The surface that this nanobody covered was made of a stretch of beta strand, the loop leading into it, and neighbouring helices. It belonged to an antibiotic biosynthesis monooxygenase from Sphingomonadaceae, possibly a single domain of the protein. Every structure and outcome here came from computational prediction, and nothing was measured in the laboratory.

The target sequence: MISLMSVHTVAPGREEEYVAIQRMLWAKTWELEPETVRYEHYRATKPGQFVSILTFKDLAAFLEHQIADYHDDVAWDGLFIEHELQWIDPIPGAHTLAQSEIPPLPADIDEKRKVYADMLPSERPQWWGPILAHKEALA

The starting nanobody: QVQLVESGGGLVQVGGSLRLSCVVSGSSFSAYSVGWYRQAPGKRREMVADIMFRGSLNYAGSVKGRFTISRDNAKKTSYLQMNNVKPEDTGVYYCRLQGFNTYWGQGTQVTVSS

This is the structural model for those sequences.
Amino acid sequence: MISLMSVHTVAPGREEEYVAIQRMLWAKTWELEPETVRYEHYRATKPGQFVSILTFKDLAAFLEHQIADYHDDVAWDGLFIEHELQWIDPIPGAHTLAQSEIPPLPADIDEKRKVYADMLPSERPQWWGPILAHKEALA
Amino acid sequence: QVQLVESGGGLVQVGGSLRLSCVVSGSSFSAYSVGWYRQAPGKRREMVADIMFRGSLNYAGSVKGRFTISRDNAKKTSYLQMNNVKPEDTGVYYCRLQGFNTYWGQGTQVTVSS
């Protein structure tokens, strides 16, 4: 599994334009990408703040999403006061989805996918270690 | 290891210009969004300008028309051109690289003198 959380703070008065983009991305992703596990958009209580949860079956599915051509027409210009993207991982024992796996890149990976694969860290954050050790102890 | 090194900060007179640079190592750079943030004393860090990885631009309203962000993917470098600077532009300027992780530079001081 590859899971992401985005947090977007949208410029005042641009919220409807942002939502229209998210509806299009949601529809295209579910229509065209069968390896999508979660792809959900939320409004938060802070003014203009939106949260999205994305989960793909594996690295290949994530890369298919990143290279999809329906992104080419999305105009984000001037929409954001702030934006963040974060890798999130299922907590062992507290989630139904499997933990993230980051396999070695295929030797025949194309250049477009290879660029997006660099977004992935080579290792899990060090502070996750106690959480992973707790799962092993329970098993 | 991803590293971000800002340079070009310093003292600048009101109405003057300054160019900040952020050199990135340890990543491909081109898949990342790159941005400039600033922090004035006693305030939270705020976005000044950003280039998303697909090229979309965002500017804070207070700098729009005065500041220009750019990137050179071949040099793994982002630039912030600051024109017509004002006293409220004083602060520490941070480069941010945004992929699955967020990476920050150590910051460069900009001080606008009257």
């Amino acid at each position: 599994m590859i899971s992401l959380m985005s947090v977007h703070t949208v410029a005042p008065g641009r919220e409807e334009e942002y939502v229209a983009i998210q509806r299009m991305l949601w529809a295209k992703t579910w229509e065209l990408e069968p390896e999508t596990v979660r792809y959900e958009h939320y409004r938060a209580t802070k003014p203009g703040q939106f949260v999205s949860i994305l989960t793909f079956k594996d690295l290949a599915a994530f890369l298919e999403h990143q290279i999809a051509d329906y992104h080419d027409d999305v105009a984000w210009d001037g929409l954001f006061i702030e934006h963040e993207l974060q890798w999130i991982d299922p907590i062992p024992g507290a989630h139904t989805l499997a933990q993230s796996e980051i396999p070695p890149l295929p030797a025949d990976i194309d250049e477009k996918r290879k660029v997006y694969a660099d977004m992935l860290p080579s290792e899990r954050p060090q502070w996750w270690g106690p959480i992973l050790a707790h799962k092993e102890a329970l098993a | 290891q991803v590293q971000l090194v800002e340079s070009g900060g310093g003292l600048v007179q009101v109405g003057g210009s300054l160019r900040l640079s952020c050199v990135v190592s340890g990543s491909s750079f081109s898949a990342y969004s790159v941005g400039w943030y600033r922090q004035a004393p006693g305030k939270r860090r705020e976005m000044v300008a950003d280039i998303m990885f697909r090229g979309s631009l965002n500017y804070a309203g207070s700098v729009k028309g005065r500041f220009t962000i750019s990137r050179d993917n071949a040099k793994k470098t982002s630039y912030l051109q600051m024109n017509n600077v004002k006293p409220e532009d004083t602060g520490v300027y941070y480069c941010r690289l945004q992929g699955f992780n967020t990476y920050w530079g150590q910051g460069t001081q900009v001080t606008v003198s009257s």

Residues are numbered sequentially along each chain, with no antibody numbering scheme. At the start, the binder's CDR1 lay against the target helix running from V115 to M119. CDR2 reached from the target's Q66 and H71, across the loop from W76 to F80, to H83, while CDR3 followed the strand as far as W87. Each mutant carried one swap in the binder and was compared with the baseline, meaning the best design up to that point.

## Mutant 1: A31Y

A31Y, in CDR1, scored below the baseline. The alanine had nestled against the target's V115, Y116 and M119. Tyrosine kept V115 and M119 but lost Y116, so the larger side chain gained no new partner. A small residue probably sat more snugly against this helix.

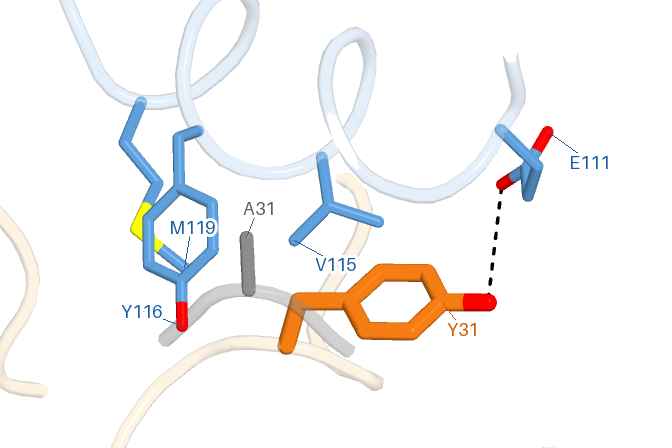
A31Y beside target E111, V115, Y116 and M119, with the old side chain in gray, the new one in orange and target residues in blue. Dashes in these pictures mark polar contacts in a single prediction; the text counts only contacts that most of the models share.

## Mutant 2: L57D

L57D, in CDR2, was predicted to be very damaging. The leucine had used its backbone to hydrogen-bond with the target's D77 and G78, and with aspartate the binder could no longer be placed reliably. Aspartate offers the same backbone groups, so the trouble may have been a negative charge brought close to D77.

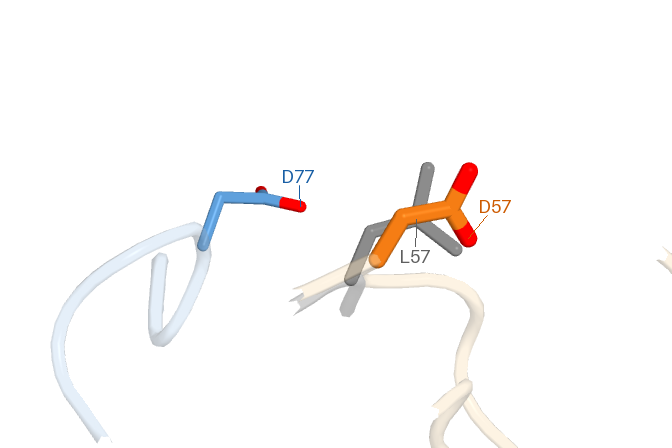
L57D near target D77, with the mutant overlaid on the earlier design's pose.

## Mutant 3: R54P

The calculation strongly disfavored R54P, also in CDR2. Arginine had rested against the target's H71 and hydrogen-bonded to H71, Y116 and the backbone of Q66. Proline only grazed Y116. Elsewhere, binder M52, S56 and Q98 lost contacts with target W76, D77 and L85, respectively. Proline lacks arginine's reach and hydrogen-bond donors, and it may also have distorted the loop.

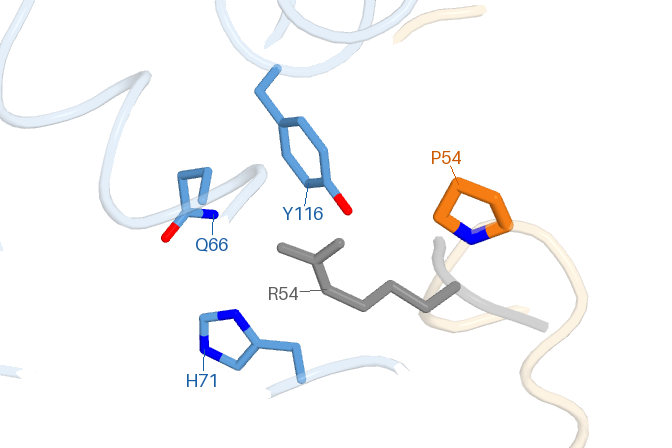
R54P with target Q66, H71 and Y116.

## Mutant 4: G99Y

G99Y, in CDR3, scored far below the baseline. Glycine had only brushed the target's L85 and M119, whereas tyrosine pressed against both and hydrogen-bonded to Q66. Binder R54 also gained contact with target W76. However, binder Y32 lost its bond to the D118 backbone, M47 left I81, and M52 left W76. The ring seemed to win local contacts by unsettling the wider fit.

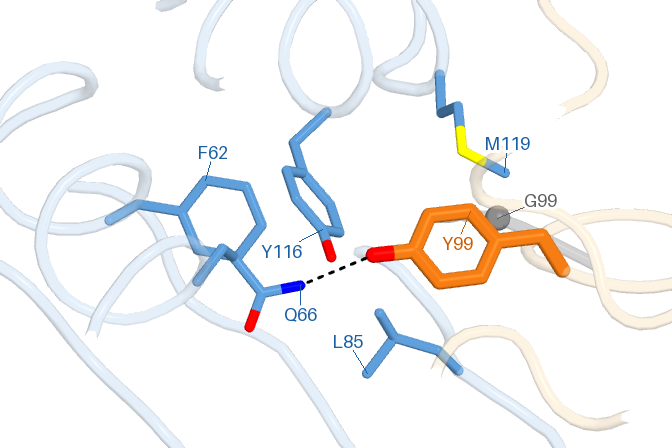
G99Y among target F62, Q66, L85, Y116 and M119.

## Mutant 5: D50Y

D50Y, in CDR2, was expected to hurt badly. The aspartate had lain against the target's H83 and hydrogen-bonded to it, a natural pairing of carboxylate and histidine. With tyrosine, the prediction gave no dependable arrangement of the complex. Lost charge, added bulk or both could have been responsible.

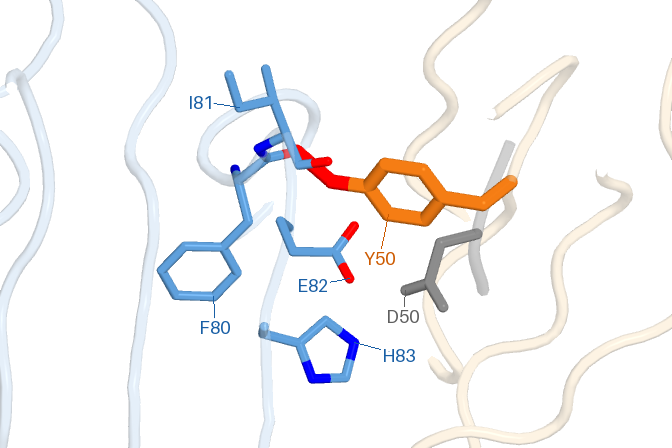
D50Y beside target F80, I81, E82 and H83.

## Mutant 6: F100L

F100L, in CDR3, was predicted to be advantageous. Phenylalanine had occupied a hydrophobic patch formed by the target's L4, F62, L85, W87, M119, L120 and P121, with a backbone-to-backbone hydrogen bond to W87. Leucine gave up F62 and P121, kept the rest, and added a backbone-to-backbone bond to M119. The smaller side chain perhaps let the main chain settle closer. This mutant became the baseline.

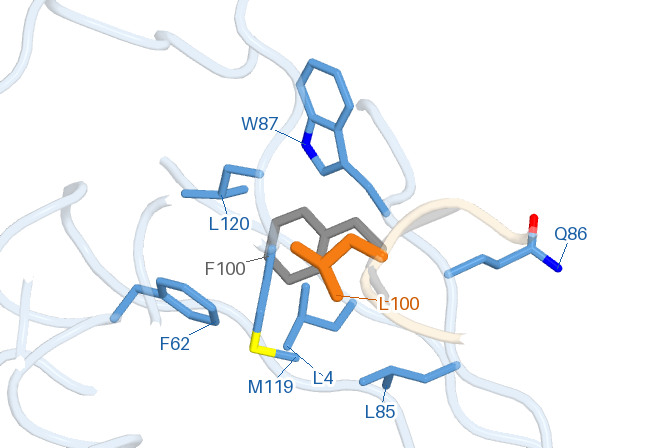
F100L among target L4, F62, L85, Q86, W87, M119 and L120.

## Mutant 7: N58Y

With N58Y, in CDR2, the design scored well below the new baseline. Asparagine had touched the target's F80 and hydrogen-bonded to the backbone of G78, L79 and F80. Tyrosine leaned on F80 and I81 but made none of those bonds. Although binder Q98 gained contact with target H83, binder S28 and Y32 lost their bonds to D118, and framework Y37 left E82. This loop's exposed backbone apparently suited a compact amide better than a ring.

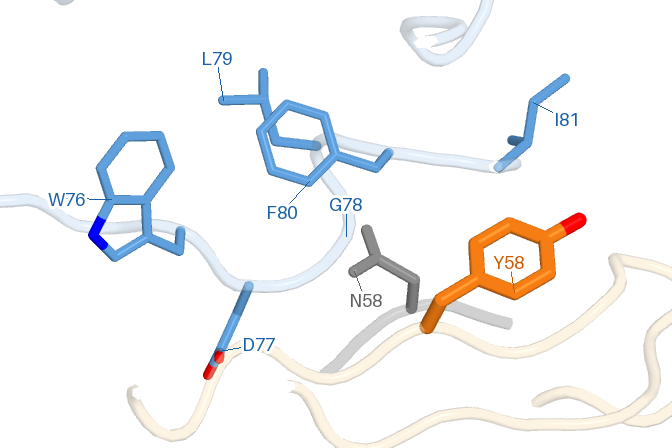
N58Y along the target segment W76, D77, G78, L79, F80 and I81.

## Mutant 8: S56R

S56R, in CDR2, was heavily disfavored by the calculation. Serine had fitted against the target's W76 and D77 and hydrogen-bonded to the W76 backbone. Arginine traded all this for a salt bridge with D77. Binder Y32 also lost its bond to the D118 backbone, and Y37 lost its hydrogen bond and packing with target E82. A matching charge seemed a poor substitute for the close fit of a small hydroxyl.

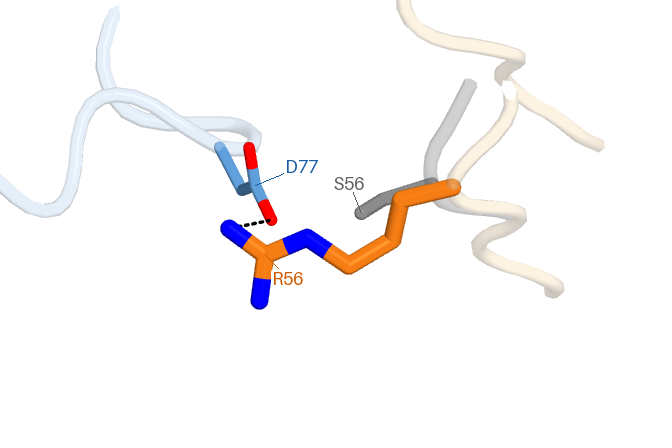
S56R near target D77, with the earlier binder overlaid on the new pose.

## Mutant 9: R54K

R54K, in CDR2, was expected to hurt. In this baseline, arginine lay against the target's H71 and hydrogen-bonded to the Q66 backbone. Lysine made neither contact and formed a salt bridge with D72 instead. It cost less than proline had, but positive charge alone appeared insufficient without arginine's flat, hydrogen-bonding guanidinium group.

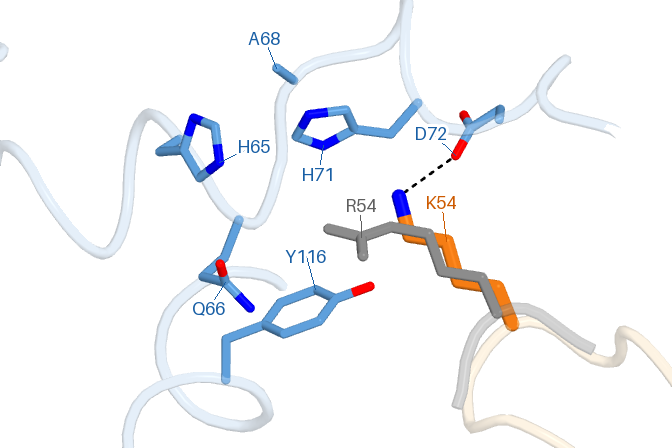
R54K with target H65, Q66, A68, H71, D72 and Y116.

## Mutant 10: M52T

A large drop below the baseline followed M52T, in CDR2. Methionine had stretched among the target's W76, F80 and H83. Threonine made only glancing contact with D77, and the binder adopted a different pose. Those aromatic rings probably needed a long, flexible, nonpolar partner, which short, branched threonine could not be.

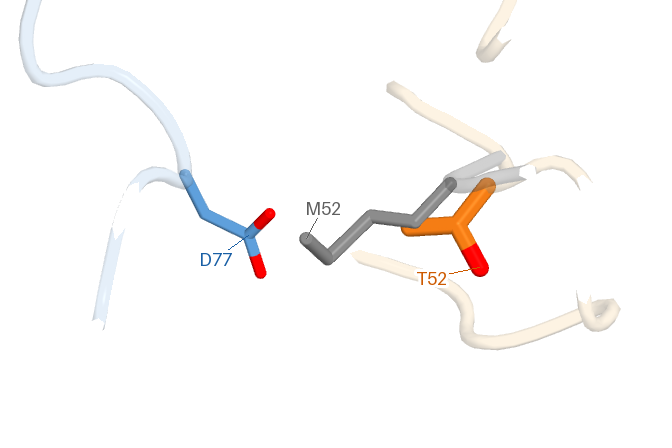
M52T near target D77, with the earlier binder overlaid on the new pose.

## Mutant 11: Y32F

Y32F, in CDR1, was favored by the calculation. Tyrosine had hydrogen-bonded to the backbone of the target's D118. Phenylalanine, lacking the hydroxyl, lost that bond and instead lay against D118 and M119. Nonpolar contact with the helix seemed to be worth more here, which suggested that losing this bond had not by itself sunk the earlier mutants. Y32F joined F100L in the baseline.

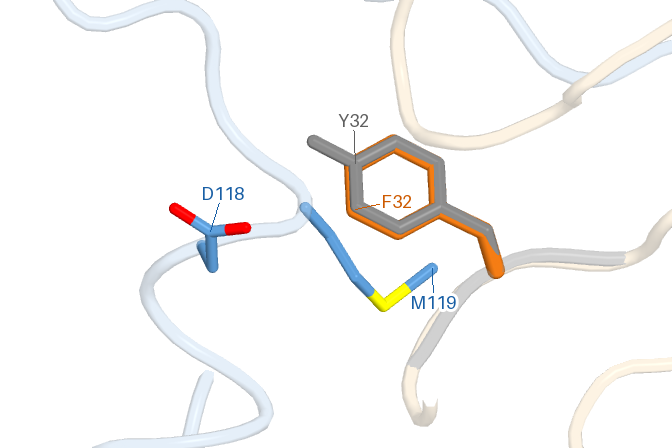
Y32F against target D118 and M119.

## Mutant 12: R96L

R96L, in CDR3, was predicted to be severely damaging. Arginine had hydrogen-bonded to both the backbone and the side chain of the target's H83. Leucine's side chain can do neither, and no trustworthy binding position emerged. This part of the strand likely called for a long hydrogen-bond donor.

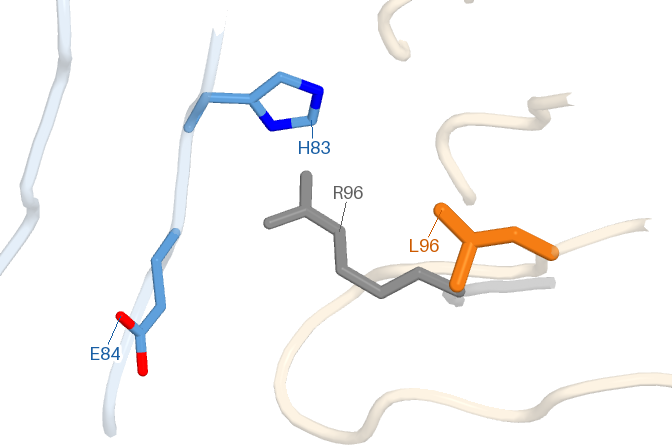
R96L beside target H83 and E84.

## Mutant 13: S33R

S33R, in CDR1, scored far below the baseline. Serine had scarcely met the target's H83, yet with arginine the placement of the binder became uncertain. So faint a contact could not explain the result. One possibility was that a long, charged side chain crowded the binder residues already gathered around H83.

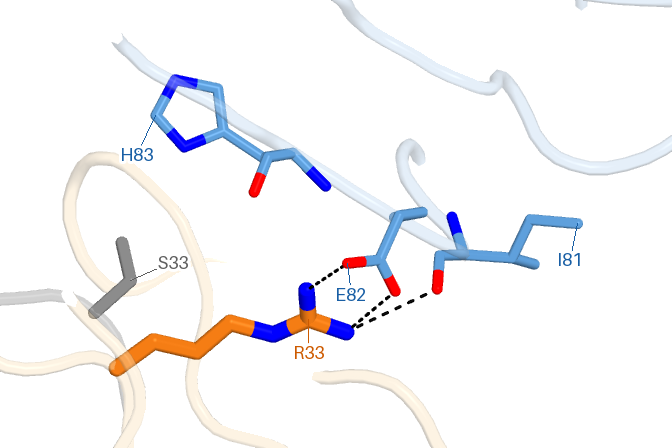
S33R near target I81, E82 and H83.

## Mutant 14: D50N

The calculation came down hard against D50N, in CDR2. Aspartate had still been touching and hydrogen-bonding to the target's H83, but asparagine, like tyrosine before it, yielded no reliable model of the complex. Because asparagine is almost the same size as aspartate, bulk could not account for both results. The carboxylate itself seemed to matter.

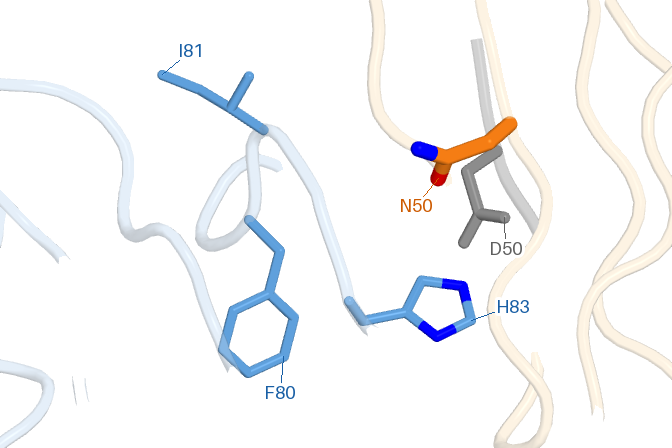
D50N beside target F80, I81 and H83.

## Mutant 15: R54S

R54S, in CDR2, was expected to hurt greatly. Arginine had lain against the target's H71 and hydrogen-bonded to it and to the Q66 backbone. With serine, the binder's position could not be predicted with confidence. Taken with proline and lysine, this suggested that the site needed both arginine's length and its head group, with short residues faring worst.

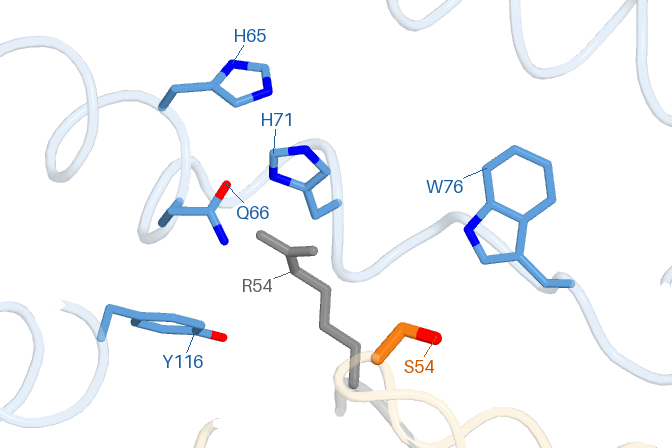
R54S with target H65, Q66, H71, W76 and Y116, the mutant overlaid on the earlier design's pose.

## The resulting design

The best design overall carried F100L and Y32F. It scored above the starting nanobody, and its interface was predicted with confidence.

Its sequence: QVQLVESGGGLVQVGGSLRLSCVVSGSSFSAFSVGWYRQAPGKRREMVADIMFRGSLNYAGSVKGRFTISRDNAKKTSYLQMNNVKPEDTGVYYCRLQGLNTYWGQGTQVTVSS

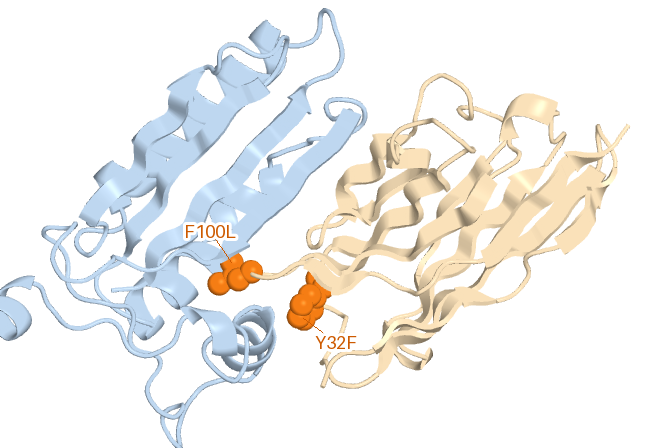
The whole final complex, with the target in pale blue, the binder in pale orange and the side chains that differ from the start as orange spheres.

## What this target wanted from a binder

The predictions favored moderately sized nonpolar side chains near the target's M119. Binder L100 fitted the patch of L4, L85, W87, M119 and L120 while bonding through its backbone, and binder F32 covered D118 and M119.

Elsewhere they favored keeping specific chemistry. The target's H83 was best served by the carboxylate of binder D50 and the donors of R96, with M52 spanning the rings of W76, F80 and H83. Target Q66 and H71 called for arginine at binder position 54. The loop from W76 to F80 suited the small polar side chains of binder S56 and N58, together with the backbone of L57.

The calculation disfavored large residues in place of binder A31, S33 and G99, an acid at position 57, and the trading of close hydrogen bonds for a salt bridge or an aromatic ring at positions 54, 56 and 58. Both predicted gains came from trimming a side chain that was already in contact with the target.